Changing a nanobody against a YkuS family protein

The target is a YkuS family protein from Bacillota, possibly just one domain of it.

Target sequence: MNKRVIIEDSLRNHIKFLKQSGYHIHEVDSLKNTDQLDSFDYDAIVVANSDNIPMDATSFRPGAPIVEASDKTPEEVFNILRGRY

Starting nanobody, numbered sequentially along the chain: QVQLVESGGGLVQAGGSLRLSCAASGRTDSIALMGWFRQAPGKEREIVGAIIWKGGSTYYADSVRGRVTISRDYAQNTVYLQMNSLKPEDTAVYYCAAQRKGGVFTFGPDGPYIYWGQGTQVTVSS

Predicted structure:
Amino acid sequence: MNKRVIIEDSLRNHIKFLKQSGYHIHEVDSLKNTDQLDSFDYDAIVVANSDNIPMDATSFRPGAPIVEASDKTPEEVFNILRGRY
Amino acid sequence: QVQLVESGGGLVQAGGSLRLSCAASGRTDSIALMGWFRQAPGKEREIVGAIIWKGGSTYYADSVRGRVTISRDYAQNTVYLQMNSLKPEDTAVYYCAAQRKGGVFTFGPDGPYIYWGQGTQVTVSS
């Protein structure tokens, strides 16, 4: 599986699990502006929750899935990404 | 568990402005994102833009960028669509919609918008 994921750097266990599962991970600071998101080729965005999504959403690809991870195990997030996105 | 009610539609002349409101009630703490959509006669429904409910980040479709502004009053559970420089092609029924927290969501039109208002008619005369 050669999927690329942008993920908040605070989600350490999710990042570890996804890297071990073969995902290419780009970590971002949850407080960072979104101008760096435009430079990355990605299939999904994983955030802790919707309250802390980057301010400038115009850098998101239309239709890119955004997965909330704070109430999910690493395996649950992996299953969402693997089977649906 | 979330009810959405749009208001503020009406007849306006080309070049004018109009502000639509969407009041949310019920389990509003479960809302991740609010979207504005429109559907003109004989056309498919299209996204106008969206806003993250609590954080306030916005997205705008290219067809309206620069002419609309989405804002919210989180304390009153209300989202606004300010439309400027209106054109006859903006004539449509406008809907607000919401995506729930705790799942997968997106700014694009294919997101899981599970709550919808009844719509409000906007008519722009030339």
């Amino acid at each position: 599986m050669n999927k690329r994921v942008i993920i908040e750097d605070s989600l350490r266990n999710h990042i570890k699990f996804l890297k071990q599962s073969g995902y290419h991970i780009h970590e971002v600071d949850s407080l960072k502006n979104t101008d760096q998101l435009d430079s990355f080729d990605y299939d999904a965005i994983v955030v802790a929750n919707s309250d802390n999504i980057p301010m400038d959403a115009t850098s998101f690809r239309p239709g890119a899935p955004i997965v909330e991870a704070s109430d999910k195990t690493p395996e649950e997030v992996f299953n969402i990404l693997r089977g649906r996105y | 568990q979330v009810q959405l009610v749009e208001s503020g539609g009406g007849l306006v002349q080309a070049g004018g402005s109009l502000r639509l409101s969407c009041a949310a009630s019920g389990r509003t703490d479960s809302i991740a994102l609010m979207g504005w959509f429109r559907q003109a006669p004989g056309k498919e429904r299209e996204i106008v833009g969206a806003i993250i409910w609590k954080g306030g980040s916005t997205y705008y479709a290219d067809s309206v960028r620069g002419r609309v502004t989405i804002s919210r009053d989180y304390a009153q559970n209300t989202v606004y669509l300010q439309m400027n420089s209106l054109k006859p092609e903006d004539t449509a029924v406008y809907y607000c919609a919401a995506q729930r927290k705790g799942g997968v969501f997106t700014f694009g039109p294919d997101g899981p918008y599970i709550y919808w208002g009844q719509g409000t008619q906007v008519t722009v005369s030339s």

All structures and binding effects described here were computed, and none were measured.

Trial 1 combined Y59F in CDR2 with F107K in CDR3, and the pair was predicted to reduce affinity sharply. The binder's Tyr59 had only grazed target Pro62, whereas its Phe107 had rested against target Ala57, Phe60 and Ile66. The variant could not be placed reliably on the target. Putting a charge into that hydrophobic patch seemed the likelier problem, though this trial could not separate the two changes.

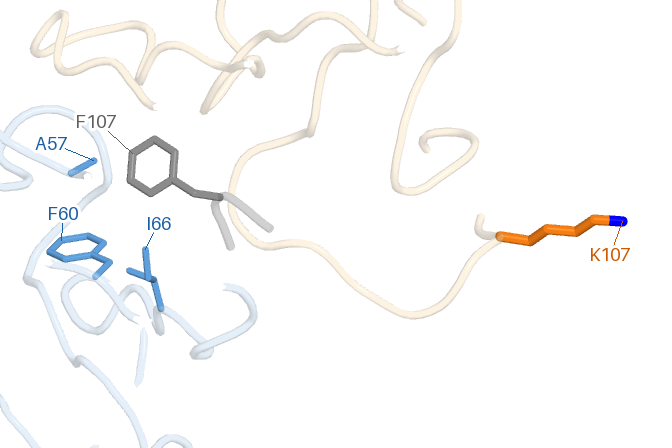
F107K overlaid on the parent's pose near target Ala57, Phe60 and Ile66, with the old side chain gray, the new one orange and target residues blue. These views use one predicted model apiece and draw its polar contacts as dashes; the discussion ignores those that don't recur across predictions.

Trial 2, I52Y in CDR2 with G108A in CDR3, was modelled as a far worse binder than the parent. Ile52 had brushed target Ser50 and Ile53, and Gly108 had made no lasting contact. With no dependable pose for the variant, the cause stayed open: tyrosine may have been too bulky, or the loop may have needed glycine's flexibility.

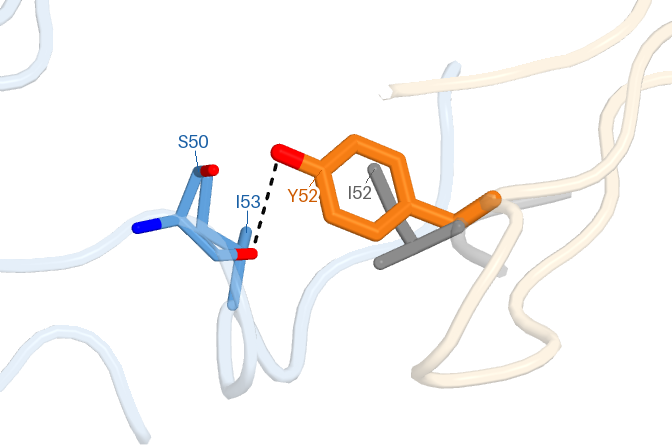
I52Y beside target Ser50 and Ile53.

Trial 3 made G108Y alone, and predicted affinity was much lower. Again no convincing complex emerged. Since Gly108 had no stable contact to lose, I would infer that it left space, or allowed a backbone shape, that the neighboring Phe107 needed.

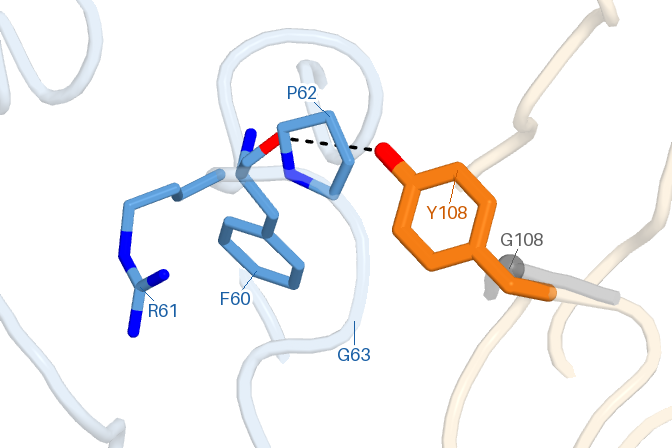
G108Y near target Phe60, Arg61, Pro62 and Gly63.

Trial 4 paired S57K and Y59G in CDR2, with an unfavorable predicted effect. Lys57 hydrogen-bonded to the backbone of target Ile53 and Met55, which serine had only skimmed. Gly59 lay lightly against target Ala57 and Phe60, where tyrosine had grazed Pro62. Meanwhile, the binder's Lys101 lost its salt bridge to target Asp51, and Phe107 came off target Ile66. Those losses and the missing ring may have outweighed the new bonds.

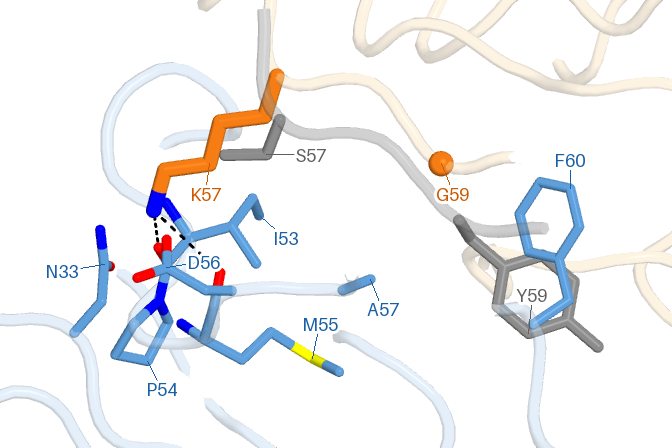
S57K and Y59G with target residues Ile53 through Ala57 and Phe60.

Trial 5, G103A in CDR3, gave a binder expected to grip the target more firmly. Glycine had made a backbone hydrogen bond with target Glu68, while alanine instead packed against target Ile80 and Tyr85. In CDR2, the binder's Ser57 gained a hydrogen bond to the backbone of target Ile53, and its Thr58 gained bonds to the backbone of target Met55. The binder's Lys54 and Lys101 both lost their salt bridges to target Asp51. Apparently, burying a methyl group and seating CDR2 were worth more than those charge pairs. This variant became the parent.

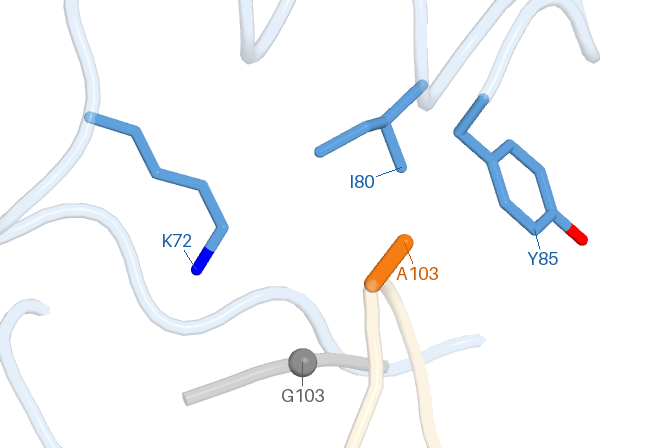
G103A among target Lys72, Ile80 and Tyr85.

Trial 6, I52L, was predicted to reduce affinity. In the new parent, Ile52 sat against target Ser50 and Ile53, but leucine kept only Ile53. The binder's Ser57 lost its bonds to the backbone of target Ile53 and Pro54, along with its packing on Met55. Lys54 and Lys101 returned to target Asp51, and Gly102 bonded to target Glu68, without making up the difference. Isoleucine branches closer to the backbone than leucine, and that shape probably helped hold CDR2 in place.

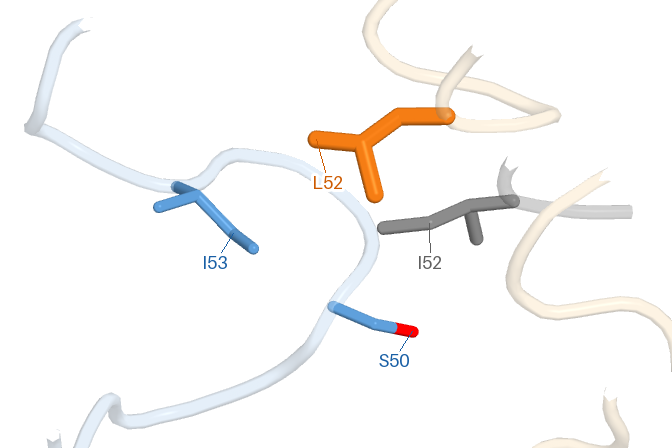
I52L beside target Ser50 and Ile53.

Trial 7, T58P with F107H, was computed to bind far worse than the parent. The binder's Thr58 had paired its backbone with target Met55 and Ala57, and proline lacks the amide hydrogen for such pairing. Histidine also brought a polar ring to the hydrophobic patch that Phe107 had covered. Either could explain why the model found no trustworthy pose.

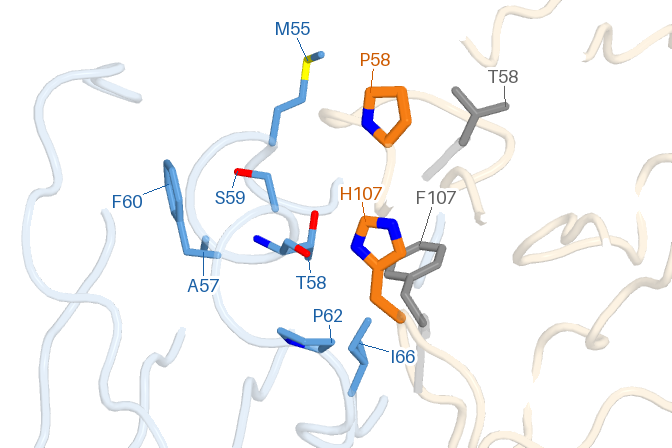
T58P and F107H near target Met55, Ala57, Phe60 and Ile66.

Trial 8 combined G56N and S57F, and modelled affinity fell steeply. Gly56 had just reached target Met55, while Ser57 had packed against it and bonded to the backbone of target Ile53 and Pro54. Phenylalanine has no hydroxyl to offer and needs much more room, and asparagine may have disturbed the turn. The variant's placement was too uncertain to tell which mattered.

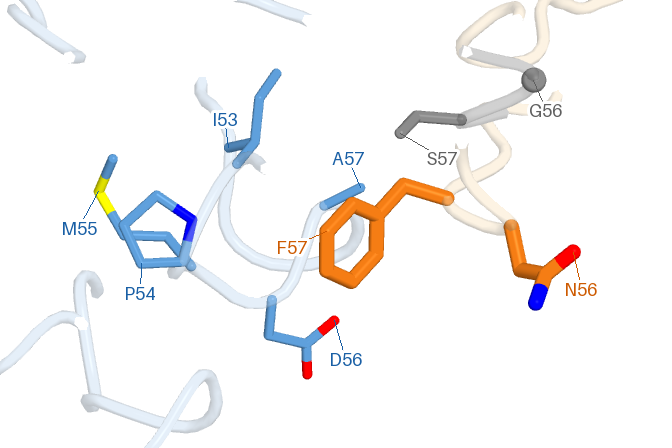
G56N and S57F along target Ile53, Pro54 and Met55.

Trial 9, Y59I with G108K, was strongly unfavorable in the prediction and yielded no reliable complex. The binder's Tyr59 had lain against target Thr58 and Pro62, with Gly108 just touching that proline. Aromatic rings stack well on proline, and isoleucine would be a poor substitute. However, trial 3 had shown that a large side chain at 108 could be costly on its own.

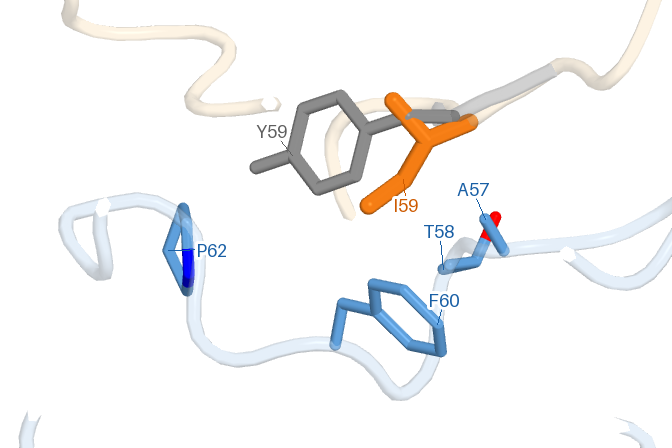
Y59I overlaid on the parent's pose near target Ala57, Thr58, Phe60 and Pro62.

Trial 10, G55T in CDR2 with T106K in CDR3, gave a binder predicted to hold on more tightly. Gly55 had hardly touched target Met55, whereas Thr55 packed against target Ser50 and Asp51, a polar spot suited to a small hydroxyl-bearing side chain. Lys106 lay on target Pro65, as threonine had, presumably using the hydrocarbon part of its side chain. Neither change could be credited alone, and both were carried forward.

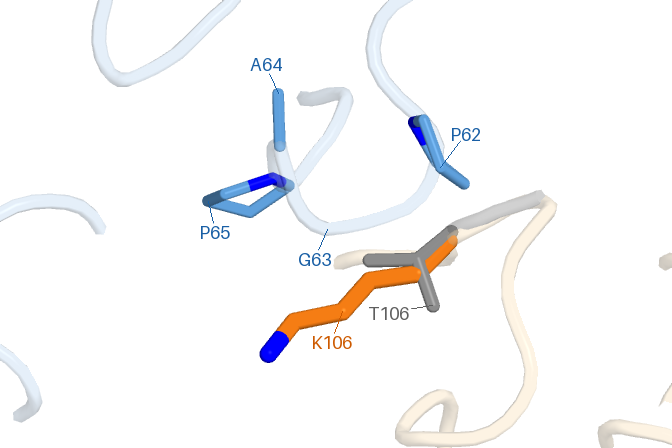
T106K near target Pro62, Gly63, Ala64 and Pro65.

Trial 11 combined the reversion K106T with I114A, also in CDR3, and reduced predicted affinity. Where lysine had packed on target Pro65, threonine only skimmed the stretch from Pro62 to Pro65. The binder's Val104 lost target Tyr85, although Phe105 gained contact with target Glu68. This suggested that Lys106 was useful, but position 114, which had no steady target contact with either residue, might have supported the loop from within.

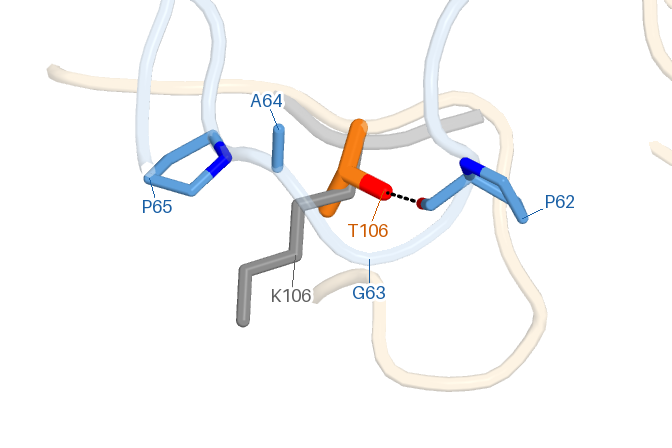
K106T near target Pro62, Gly63, Ala64 and Pro65.

Trial 12, T58I with F105S, was modelled as a much poorer binder than the parent and had no credible pose. The binder's Thr58 had bonded to the backbone of target Met55 and Ala57. Phe105 had covered target Ile53 and Ile66 while pairing its backbone with Ile66. Serine could in principle keep that pairing, but would leave the two hydrophobic side chains largely uncovered.

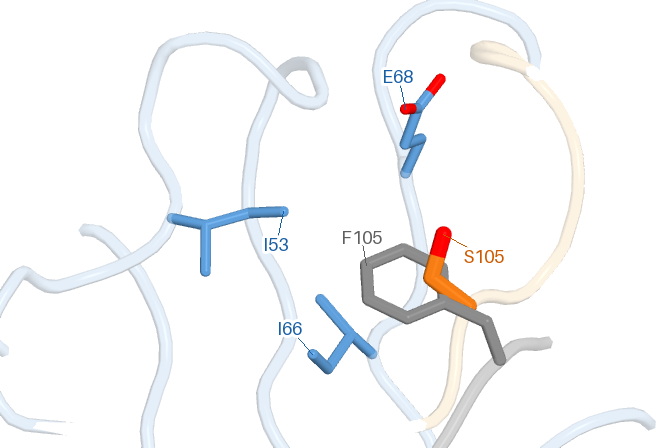
F105S near target Ile53, Ile66 and Glu68.

Trial 13 tried T58I with V104S, and predicted affinity was higher. Ile58 kept the backbone pairing with target Met55 and Ala57, though threonine's additional bond to Met55 was gone. Ser104 packed on target Val67, where valine had contacted Pro65 and Tyr85, and the binder's Phe105 lost target Ile53. These contacts did not clearly explain the gain. The result did show that Ile58 was tolerated, pointing to F105S as the likely trouble in trial 12. Both changes joined the parent.

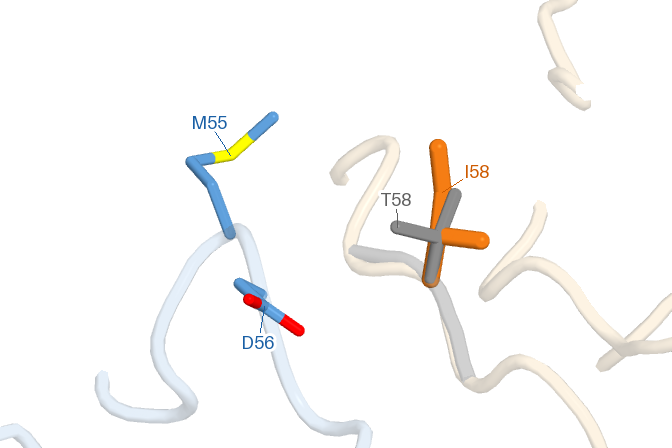
T58I beside target Met55 and Asp56.

Trial 14 made Y59F alone, with essentially no predicted effect, so tyrosine stayed. Phenylalanine rested on target Thr58 and Pro62 just as tyrosine had, suggesting that the ring mattered and the hydroxyl did little. Although the parent had changed since trial 1, this also strengthened the suspicion that F107K caused the loss there.

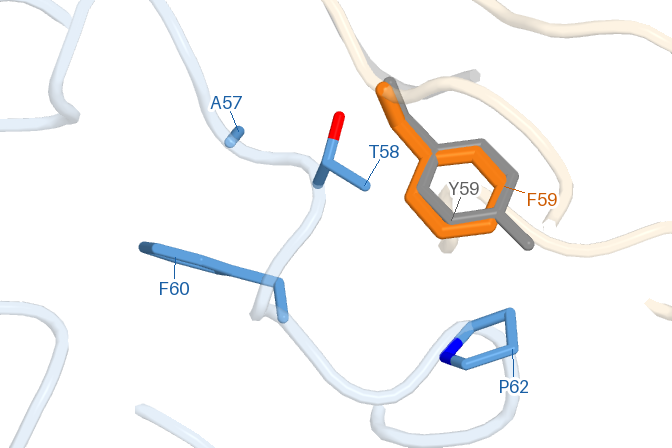
Y59F near target Ala57, Thr58, Phe60 and Pro62.

Trial 15, A103L with S104K, was expected to weaken the grip drastically. Ala103 had fitted against target Ile80 and Tyr85, and Ser104 against target Val67. No dependable complex was found with the two longer side chains. Crowding was a plausible cause, as was a charge beside hydrophobic residues.

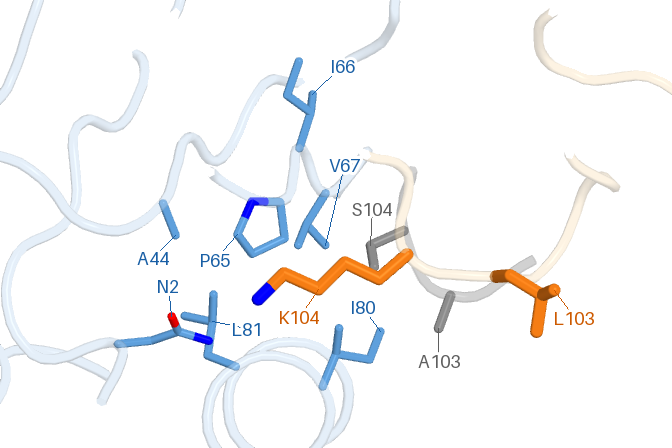
A103L and S104K overlaid on the parent's pose near target Pro65, Val67, Ile80 and Leu81.

Trial 16, A103V, was predicted to be about neutral for affinity. Valine contacted the same target Ile80 and Tyr85, and the binder's Lys106 picked up target Gly63. The site seemed to accept a little more hydrophobic bulk without rewarding it, and alanine was retained.

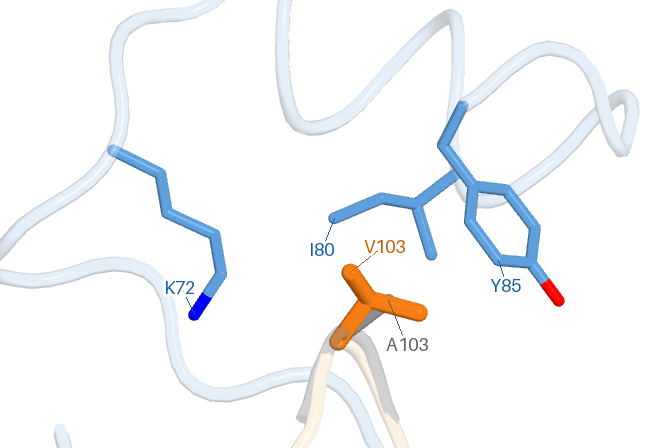
A103V among target Lys72, Ile80 and Tyr85.

Trial 17, K106L, was computed to be a far worse binder than the parent. Leucine still packed on target Pro65, and the loss that showed was distant, between the binder's Thr55 and target Asp51. That hardly accounted for so large a drop. Perhaps this position needed some polarity, which both lysine and threonine had supplied.

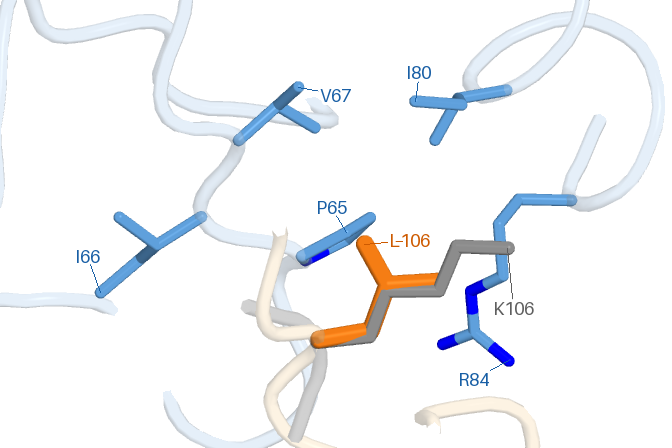
K106L near target Pro65, Val67, Ile80 and Arg84, with the parent overlaid on the variant's pose.

Trial 18 combined T55D and S104D, and predicted affinity was much lower, with no reliable pose. Thr55 had touched target Ser50 and Asp51, so aspartate there risked repulsion between like charges. Asp104 would have put a charge where serine met the hydrophobic target Val67. Either or both may have been responsible.

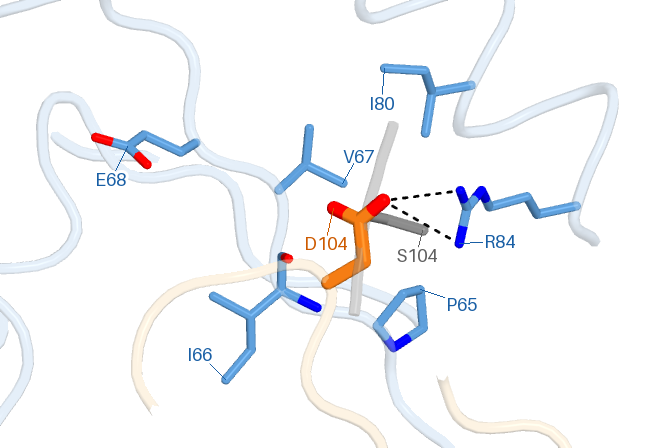
S104D near target Pro65, Val67, Glu68 and Ile80.

The best design overall came from trial 13 and carried G55T, T58I, G103A, V104S and T106K. It was predicted to bind far better than the starting nanobody, with a confidently modelled interface.

Final sequence: QVQLVESGGGLVQAGGSLRLSCAASGRTDSIALMGWFRQAPGKEREIVGAIIWKTGSIYYADSVRGRVTISRDYAQNTVYLQMNSLKPEDTAVYYCAAQRKGASFKFGPDGPYIYWGQGTQVTVSS

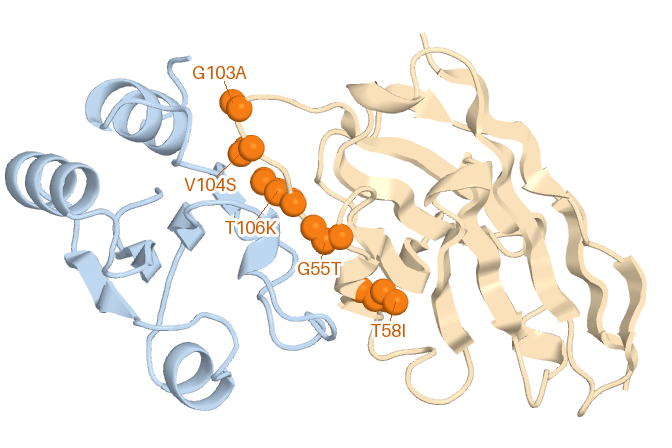
The final complex, with the target pale blue, the binder pale orange and side chains that differ from the start as orange spheres.

The predictions favored a binder whose CDR3 ran along target residues 62 to 67, with backbone bonds from Phe105 to target Ile66 and from Gly108 to target Pro62. They favored a small hydrophobic residue, alanine or valine, at 103 against target Ile80 and Tyr85, a compact uncharged one at 104, lysine at 106 over target Pro65, and glycine at 108. Phenylalanines at 105 and 107 appeared important for covering the hydrophobic surface around target Ile66, although they were only replaced in paired changes.

In CDR2, the predictions favored Ile52 against target Ser50 and Ile53, Thr55 beside target Asp51, and Ser57 bonding to the target's backbone. Position 58 suited isoleucine or threonine, with an intact backbone amide for pairing along target Met55 and Ala57, and 59 suited an aromatic ring on target Pro62. The framework's Tyr60 and Arg65 added contacts with target Thr58, while the original salt bridges to target Asp51 were dispensable.

The clearest things to avoid were leucine at 52 or 106 and tyrosine at 108. Paired changes also argued, less firmly, against polar replacements for the two phenylalanines, charge at 104, aspartate at 55, a bulky ring at 57 and proline at 58.